# Substitutions in a minibinder against an antitoxin SocA-like Panacea domain-containing protein

The starting design is a 92-residue minibinder that rests its first two helices, and the loop between them, against a largely helical face of an antitoxin SocA-like Panacea domain-containing protein. All structures and binding effects described here are computed predictions rather than measurements.

Target sequence: MHDARNIANILVRKAAEDGNTLTPMQLLKLVYIAHGWMLGLYGVPLIRNPIQAWKFGPVIPVLYYSIRQFRDNPVVGEIACEQNDPDLVLVETNLLEQIYAQYGGKSGIALSNLTHKEGSPWDRVFDEERYGVVIPNDIIQEHYAQLAE

Starting design: SNAEFDEYVQSPGAQSVSAFAGFDNDGLARAARAILENVLSRVRRGKGSARTPEQRREKAEEILRLLEQVARAGDDREELERLLEAAIALLD

Predicted starting complex, target first:
């Protein structure tokens, strides 16, 4: 498992290789979607950090607070992370390549809409009276496993 | 939705046991189980190469036997790798 900030840095570097950039909204959703597909396809979490149901969709708080200074502008520079993460396994690297290829060209708004649809993991736990409820990995896995069928 | 095309399940990275070599035994067991459960669901929905009811039943029975073996493998890494390879071979 990896820190979400380290996964985000990989995605930023992939975008830079294409001459592109990613906004905070894009990064938050791409890391969440990658985590979802890792669970749905292989039953293994990508990130160790909790994912919370916020008013406008799933959020990874540790990543959000690290990049919110950019607002709706491109994230520039490396996101600081002090974690001693293991190297990515090849299946994880391949997944991030595919997630970037499939979703990296979508706007932050489009990615947000994908992740807080009716029936999504977010929708199943979100409650306006219980701010910041953690979205369980089992619910995320069930959703993405169904999408993979 | 992009999920409806489902091209992701057919990715080359998901079709090689060596791509999972960096996982611990729990990761291998989870991957084997998740792949087998996905193929089982597809078979029961009439998808894939098993085209007759009898072929689907036979493939489902094979998958169920492999799932039982994954559950019993414990910390036997060579068995988990064999089961993961068998799981990947059933993807279609």
């Amino acid at each position: 498992m990896h820190d979400a900030r380290n996964i985000a840095n990989i995605l930023v570097r992939k975008a830079a290789e294409d001459g592109n950039t990613l906004t905070p909204m894009q990064l938050l959703k791409l890391v969440y979607i990658a985590h979802g597909w890792m669970l749905g396809l292989y039953g293994v979490p990508l990130i160790r950090n909790p994912i919370q149901a916020w008013k406008f969709g799933p959020v990874i708080p540790v990543l959000y607070y690290s990049i919110r200074q950019f607002r709706d502008n491109p994230v520039v520079g490396e996101i600081a992370c002090e974690q001693n993460d293991p190297d990515l396994v090849l299946v994880e690297t391949n997944l991030l390549e595919q997630i970037y290829a499939q979703y990296g060209g979508k706007s932050g708004i489009a990615l947000s809409n994908l992740t807080h649809k009716e029936g999504s993991p977010w929708d199943r736990v979100f409650d306006e009276e219980r701010y910041g409820v953690v979205i369980p990995n089992d619910i995320i896995q069930e959703h993405y496993a169904q999408l993979a069928e | 939705s992009n999920a409806e095309f489902d091209e992701y399940v057919q990715s080359p990275g998901a079709q090689s046991v060596s791509a999972f070599a960096g996982f611990d035994n729990d990761g291998l067991a989870r991957a084997a189980r998740a792949i087998l459960e996905n193929v089982l669901s597809r078979v029961r929905r009439g998808k894939g190469s098993a085209r007759t009811p009898e072929q689907r039943r036979e493939k489902a029975e094979e998958i169920l036997r492999l799932l039982e073996q994954v559950a019993r493998a414990g910390d036997d890494r060579e068995e988990l790798e064999r089961l993961l390879e068998a799981a990947i071979a059933l993807l279609d």

In binder helix 1, Asp6 and Val9 meet target Ala148 and Leu41. Loop residues Ala19, Phe20 and Phe23 gather around target Val91. Helix 2 crosses target Val44 and Tyr42, then presents Ser41, Arg42 and Arg45 to target Glu149. Each variant is made from, and compared with, the best design so far, called the parent; substitutions always refer to the binder.

## 1. Arg30→Val

Arg30→Val is predicted to be strongly deleterious. In the parent, this helix 2 arginine lies against target Val44 and hydrogen-bonds to the Gly43 backbone. Valine is short, lacks a side-chain donor and suits helices less well. Any of these may matter, but the variant cannot be placed reliably on the target.

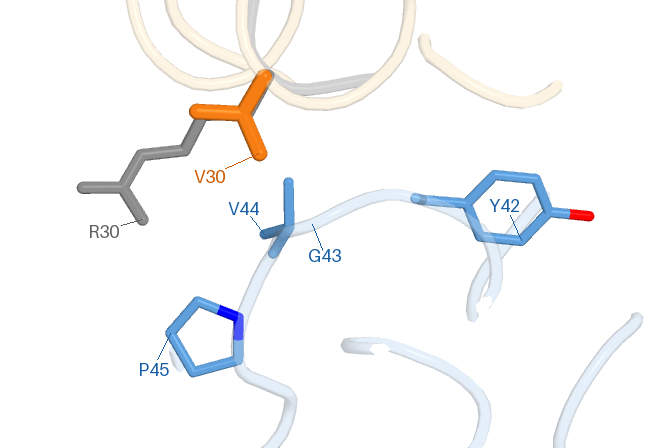
Arg30→Val overlaid on the parent pose near target Gly43 and Val44, with the old side chain gray, the new one orange and target residues blue. Each close-up shows one of several predicted models, with close polar atoms joined by dashes; some don't hold up in repeat predictions, and the text doesn't count them.

## 2. Gly22→Tyr

Gly22→Tyr underperforms by a wide margin in silico. The loop glycine only grazes target Val89, and the variant has no dependable binding geometry. A bulky ring may crowd this spot, or the loop may need glycine's backbone freedom.

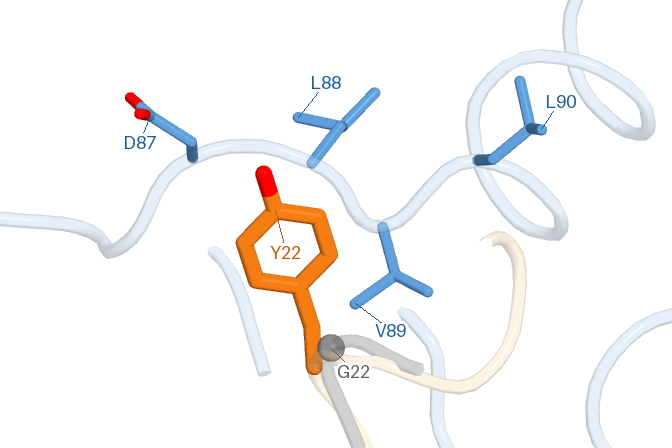
Gly22→Tyr overlaid on the parent pose, with target Asp87 through Leu90.

## 3. Asp6→Gly/Ala19→Ile

The pair Asp6→Gly/Ala19→Ile is predicted to be highly deleterious. Binder Asp6 contacts target Ala148, while Ala19 nestles against target Leu90 and Val91, sharing a backbone hydrogen bond with the latter. Glycine could loosen helix 1 and isoleucine could obstruct that close approach, but the variant's placement is uncertain and the effects are inseparable.

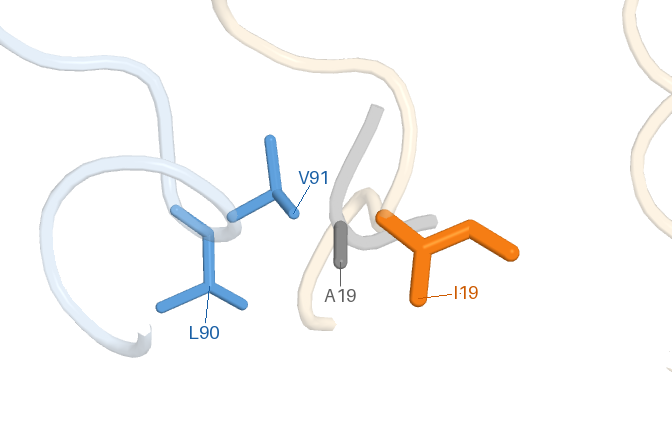
Ala19→Ile superimposed on the parent pose beside target Leu90 and Val91.

## 4. Pro12→Val/Ser41→Asp

With Pro12→Val/Ser41→Asp, the design greatly underperforms in silico, and no credible complex emerges. Binder Pro12 has no persistent target contact, whereas Ser41 hydrogen-bonds to target Glu149. Aspartate might repel that glutamate, and removing proline might relax the loop.

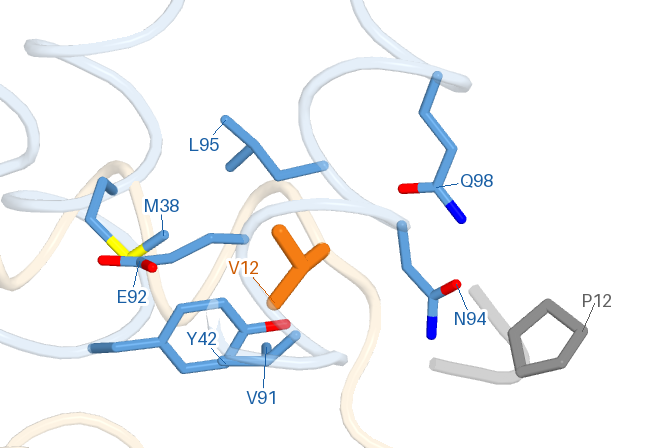
Pro12→Val overlaid on the parent pose, with target residues including Tyr42, Val91 and Leu95.

## 5. Phe20→Tyr

A large deleterious effect is predicted for Phe20→Tyr. The parent's loop phenylalanine sits against target Tyr42 and Val91. Adding just a hydroxyl leaves the binding mode unresolved, perhaps because this nonpolar contact offers it neither room nor a hydrogen-bond partner.

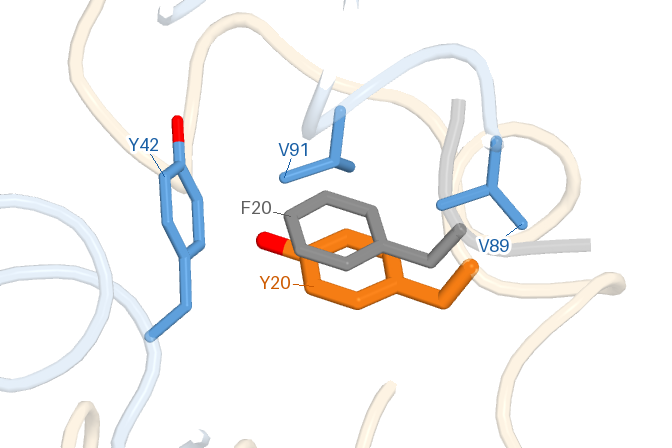
Phe20→Tyr with target Tyr42, Val89 and Val91.

## 6. Arg30→Lys/Ala31→Arg

Arg30→Lys/Ala31→Arg severely underperforms in silico and yields no trustworthy pose. Lysine keeps the charge of Arg30 but may miss its bond to target Gly43. Binder Ala31 shares a backbone hydrogen bond with target Tyr42, so arginine there may be too large. Neither substitution is tested alone.

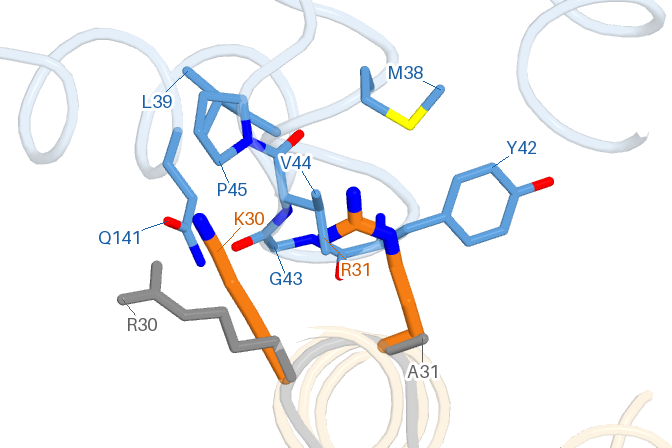
Arg30→Lys/Ala31→Arg superimposed on the parent pose near target Tyr42, Gly43 and Val44.

## 7. Tyr8→Ile/Ile35→Trp

Together, Tyr8→Ile/Ile35→Trp are predicted to be strongly deleterious. Binder Tyr8, in helix 1, only brushes target Trp37, while Ile35, in helix 2, leans on target Tyr42. Tryptophan could overfill the latter contact, although without a reliable complex or single substitutions the cause stays open.

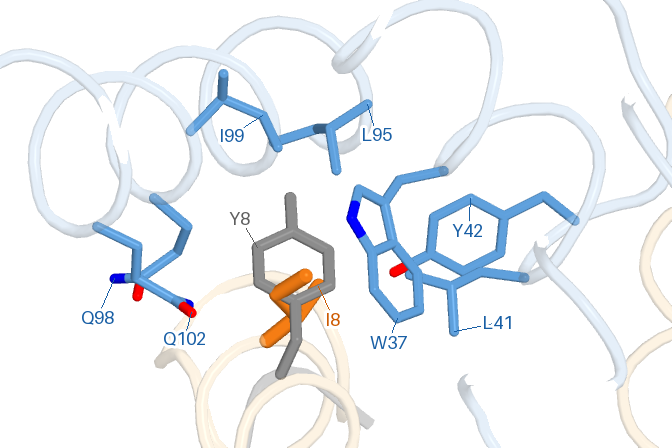
Tyr8→Ile with target residues including Trp37, Gln98 and Gln102.

## 8. Arg30→Tyr

In silico, Arg30→Tyr falls far below the parent, and its position on the target is ill-defined. A rigid aromatic ring presumably cannot follow arginine's flexible path across target Val44 to the Gly43 backbone.

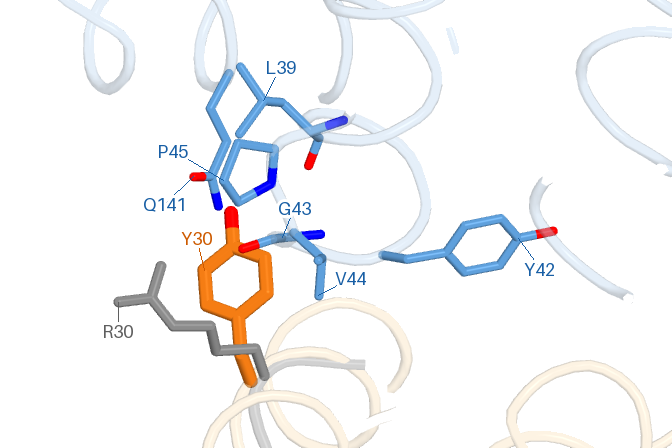
Arg30→Tyr overlaid on the parent pose near target Tyr42, Gly43 and Val44.

## 9. Ala31→Pro

Ala31→Pro is predicted to be severely deleterious, with no settled binding mode. Proline lacks an amide hydrogen and tends to distort helices, so it probably disturbs helix 2 just where its backbone bonds to that of target Tyr42.

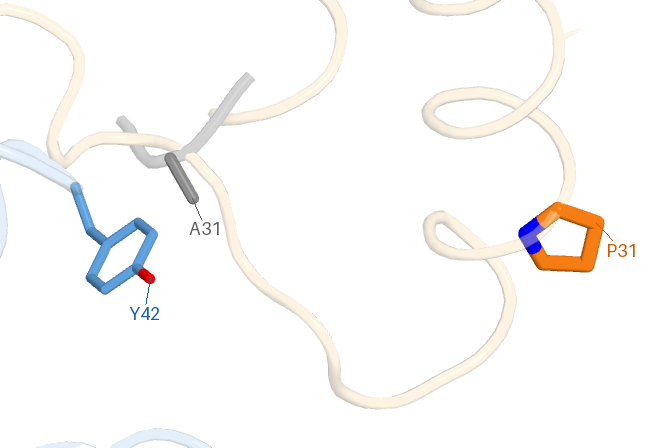
Ala31→Pro superimposed on the parent pose beside target Tyr42.

## 10. Arg45→Ser

Arg45→Ser underperforms heavily in silico, so the starting design remains the parent. Binder Arg45 forms a salt bridge with target Glu149, which a short, uncharged serine cannot reproduce. Losing this anchor may be why the variant docks unconvincingly.

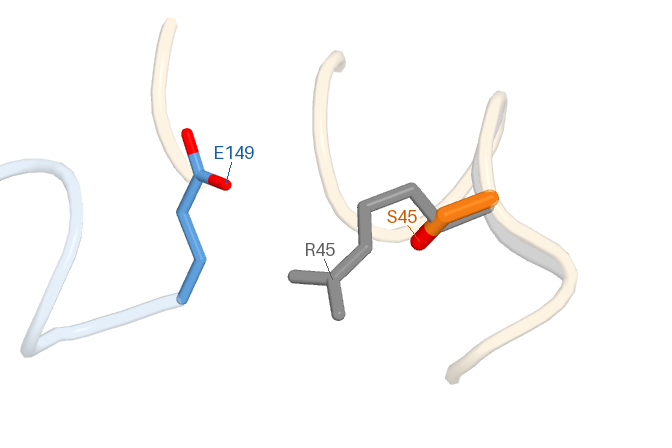
Arg45→Ser overlaid on the parent pose beside target Glu149.

## 11. Asp6→Ala

Asp6→Ala is predicted to be beneficial and is carried forward. Alanine retains the contact with target Ala148 and adds one with Trp37. The binder shifts: its Asn2 now meets target Trp37 and hydrogen-bonds to Tyr103, and its Phe5 reaches target Leu95. A small, helix-favoring methyl group plausibly suits this nonpolar patch better than a carboxylate. Variant 3 also removes the aspartate, so its loss likely stems from glycine, Ile19 or both.

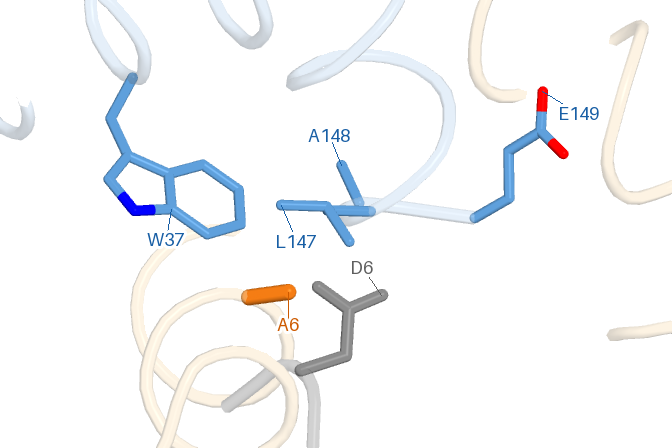
Asp6→Ala with target Trp37, Leu147, Ala148 and Glu149.

## 12. Arg45→Phe

Against the new parent, Arg45→Phe is predicted to be highly deleterious. Arginine both rests against target Glu149 and pairs with its charge; phenylalanine merely skims target Ala148, and the binder adopts a different pose. Since serine also fares poorly, positive charge appears to matter more here than bulk.

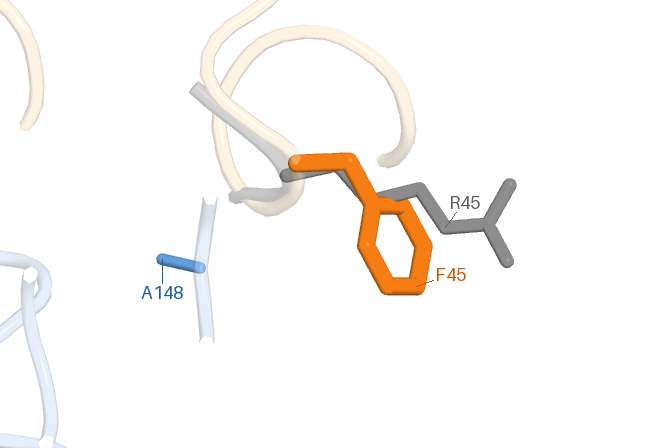
Arg45→Phe near target Ala148, with the parent overlaid on the variant's pose.

## 13. Gly27→Gln

Gly27→Gln outperforms the parent in silico and is retained alongside Ala6. Glycine scarcely reaches target Val44, whereas glutamine lies against it, and binder Ala31 gains packing with target Tyr42. The longer side chain may help both by covering the valine and by steadying helix 2.

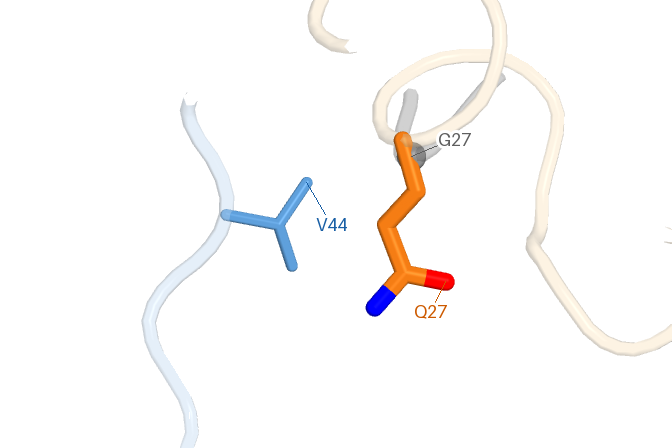
Gly27→Gln beside target Val44.

## 14. Glu7→Arg/Tyr8→Arg

A beneficial effect is predicted for Glu7→Arg/Tyr8→Arg, which becomes the parent. Glu7 has no lasting target contact, but Arg7 hydrogen-bonds to the backbone of target Ala148 and Glu149. Tyr8, by now resting on target Gln98, gives way to an arginine that hydrogen-bonds to Gln98 and Gln102.

Nearby, binder Ala3 gains a backbone bond with target Leu147, and binder Val9 and Gln10 reach target Leu95 and Tyr42, respectively. In exchange, binder Asn2 loses its bond to target Tyr103, and Phe5 leaves target Leu95 and Tyr103. Long hydrogen-bond donors seem to suit this acceptor-rich rim, though neither substitution can be credited alone.

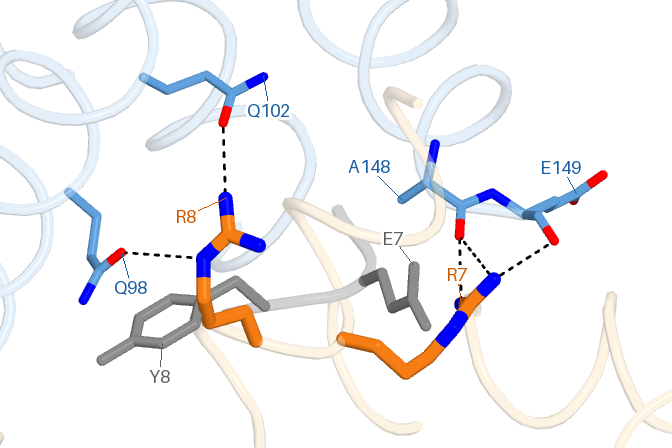
Glu7→Arg/Tyr8→Arg with target Gln98, Gln102, Ala148 and Glu149.

## 15. Arg30→Gln

Arg30→Gln is predicted to be neutral, and arginine stays. In this parent, Arg30 contacts target Val44 without bonding to Gly43, and glutamine preserves that contact. The earlier losses at this position may reflect side-chain shape, the accompanying Ala31→Arg in variant 6, or the starting design's greater reliance on the Gly43 bond.

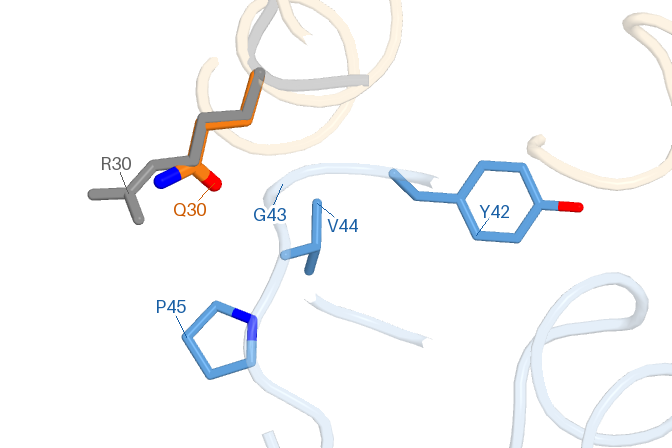
Arg30→Gln with target Tyr42 through Pro45.

## 16. Gln15→Asp

Gln15→Asp roughly matches the parent in silico and is not adopted. Both loop residues touch target Tyr42 and hydrogen-bond to it, which may explain the tolerance. Elsewhere, binder Phe5 and Arg8 gain packing with target Tyr103 and Gln98, respectively, while binder Ala3 loses its bond to target Leu147.

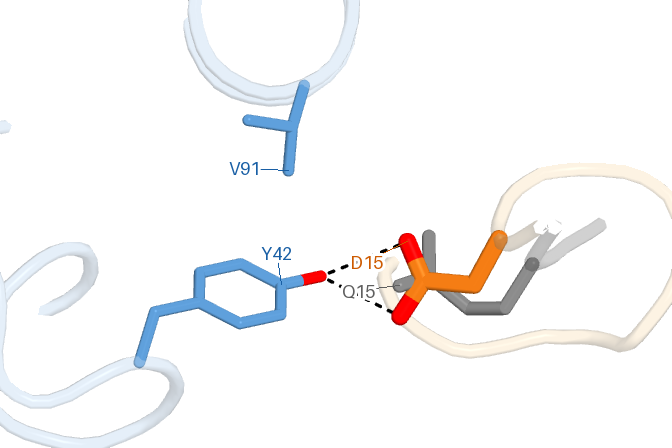
Gln15→Asp with target Tyr42 and Val91.

## The final design and what the target favors

The best design is variant 14, which carries Asp6→Ala/Glu7→Arg/Tyr8→Arg/Gly27→Gln. It far outperforms the starting design in silico, and its interface is modelled with confidence.

Final design: SNAEFARRVQSPGAQSVSAFAGFDNDQLARAARAILENVLSRVRRGKGSARTPEQRREKAEEILRLLEQVARAGDDREELERLLEAAIALLD

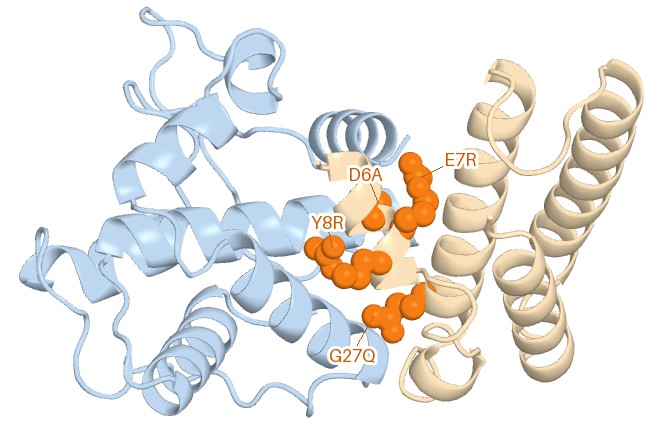
The final complex, with the target pale blue, the binder pale orange and side chains that differ from the start as orange spheres.

In binder helix 1, the predictions favor a nonpolar face with polar edges. A small alanine at position 6 meets target Trp37 and Ala148, while binder Phe5 and Val9 extend the face across target Leu41, Leu95 and Ile99. Arginines at 7 and 8, favored as a pair, donate hydrogen bonds to the target's backbone and glutamines.

In the middle of the interface, the favored binder keeps Ala19, Phe20 and Phe23 around target Val91, glycine at 22, and Ala31, Ala34 and Ile35 against target Tyr42. Glutamine is preferred to glycine at 27, beside target Val44. In the final background, position 30 accepts arginine or glutamine, and position 15 glutamine or aspartate. Late in helix 2, Arg45 supplies the positive partner for target Glu149.

The predictions argue against removing that charge, placing tyrosine at 20 or 22, putting proline at 31, or using valine or tyrosine at 30. Extra bulk at 19, 31 or 35 and an acid at 41 also look unfavorable, although that evidence comes only from paired substitutions.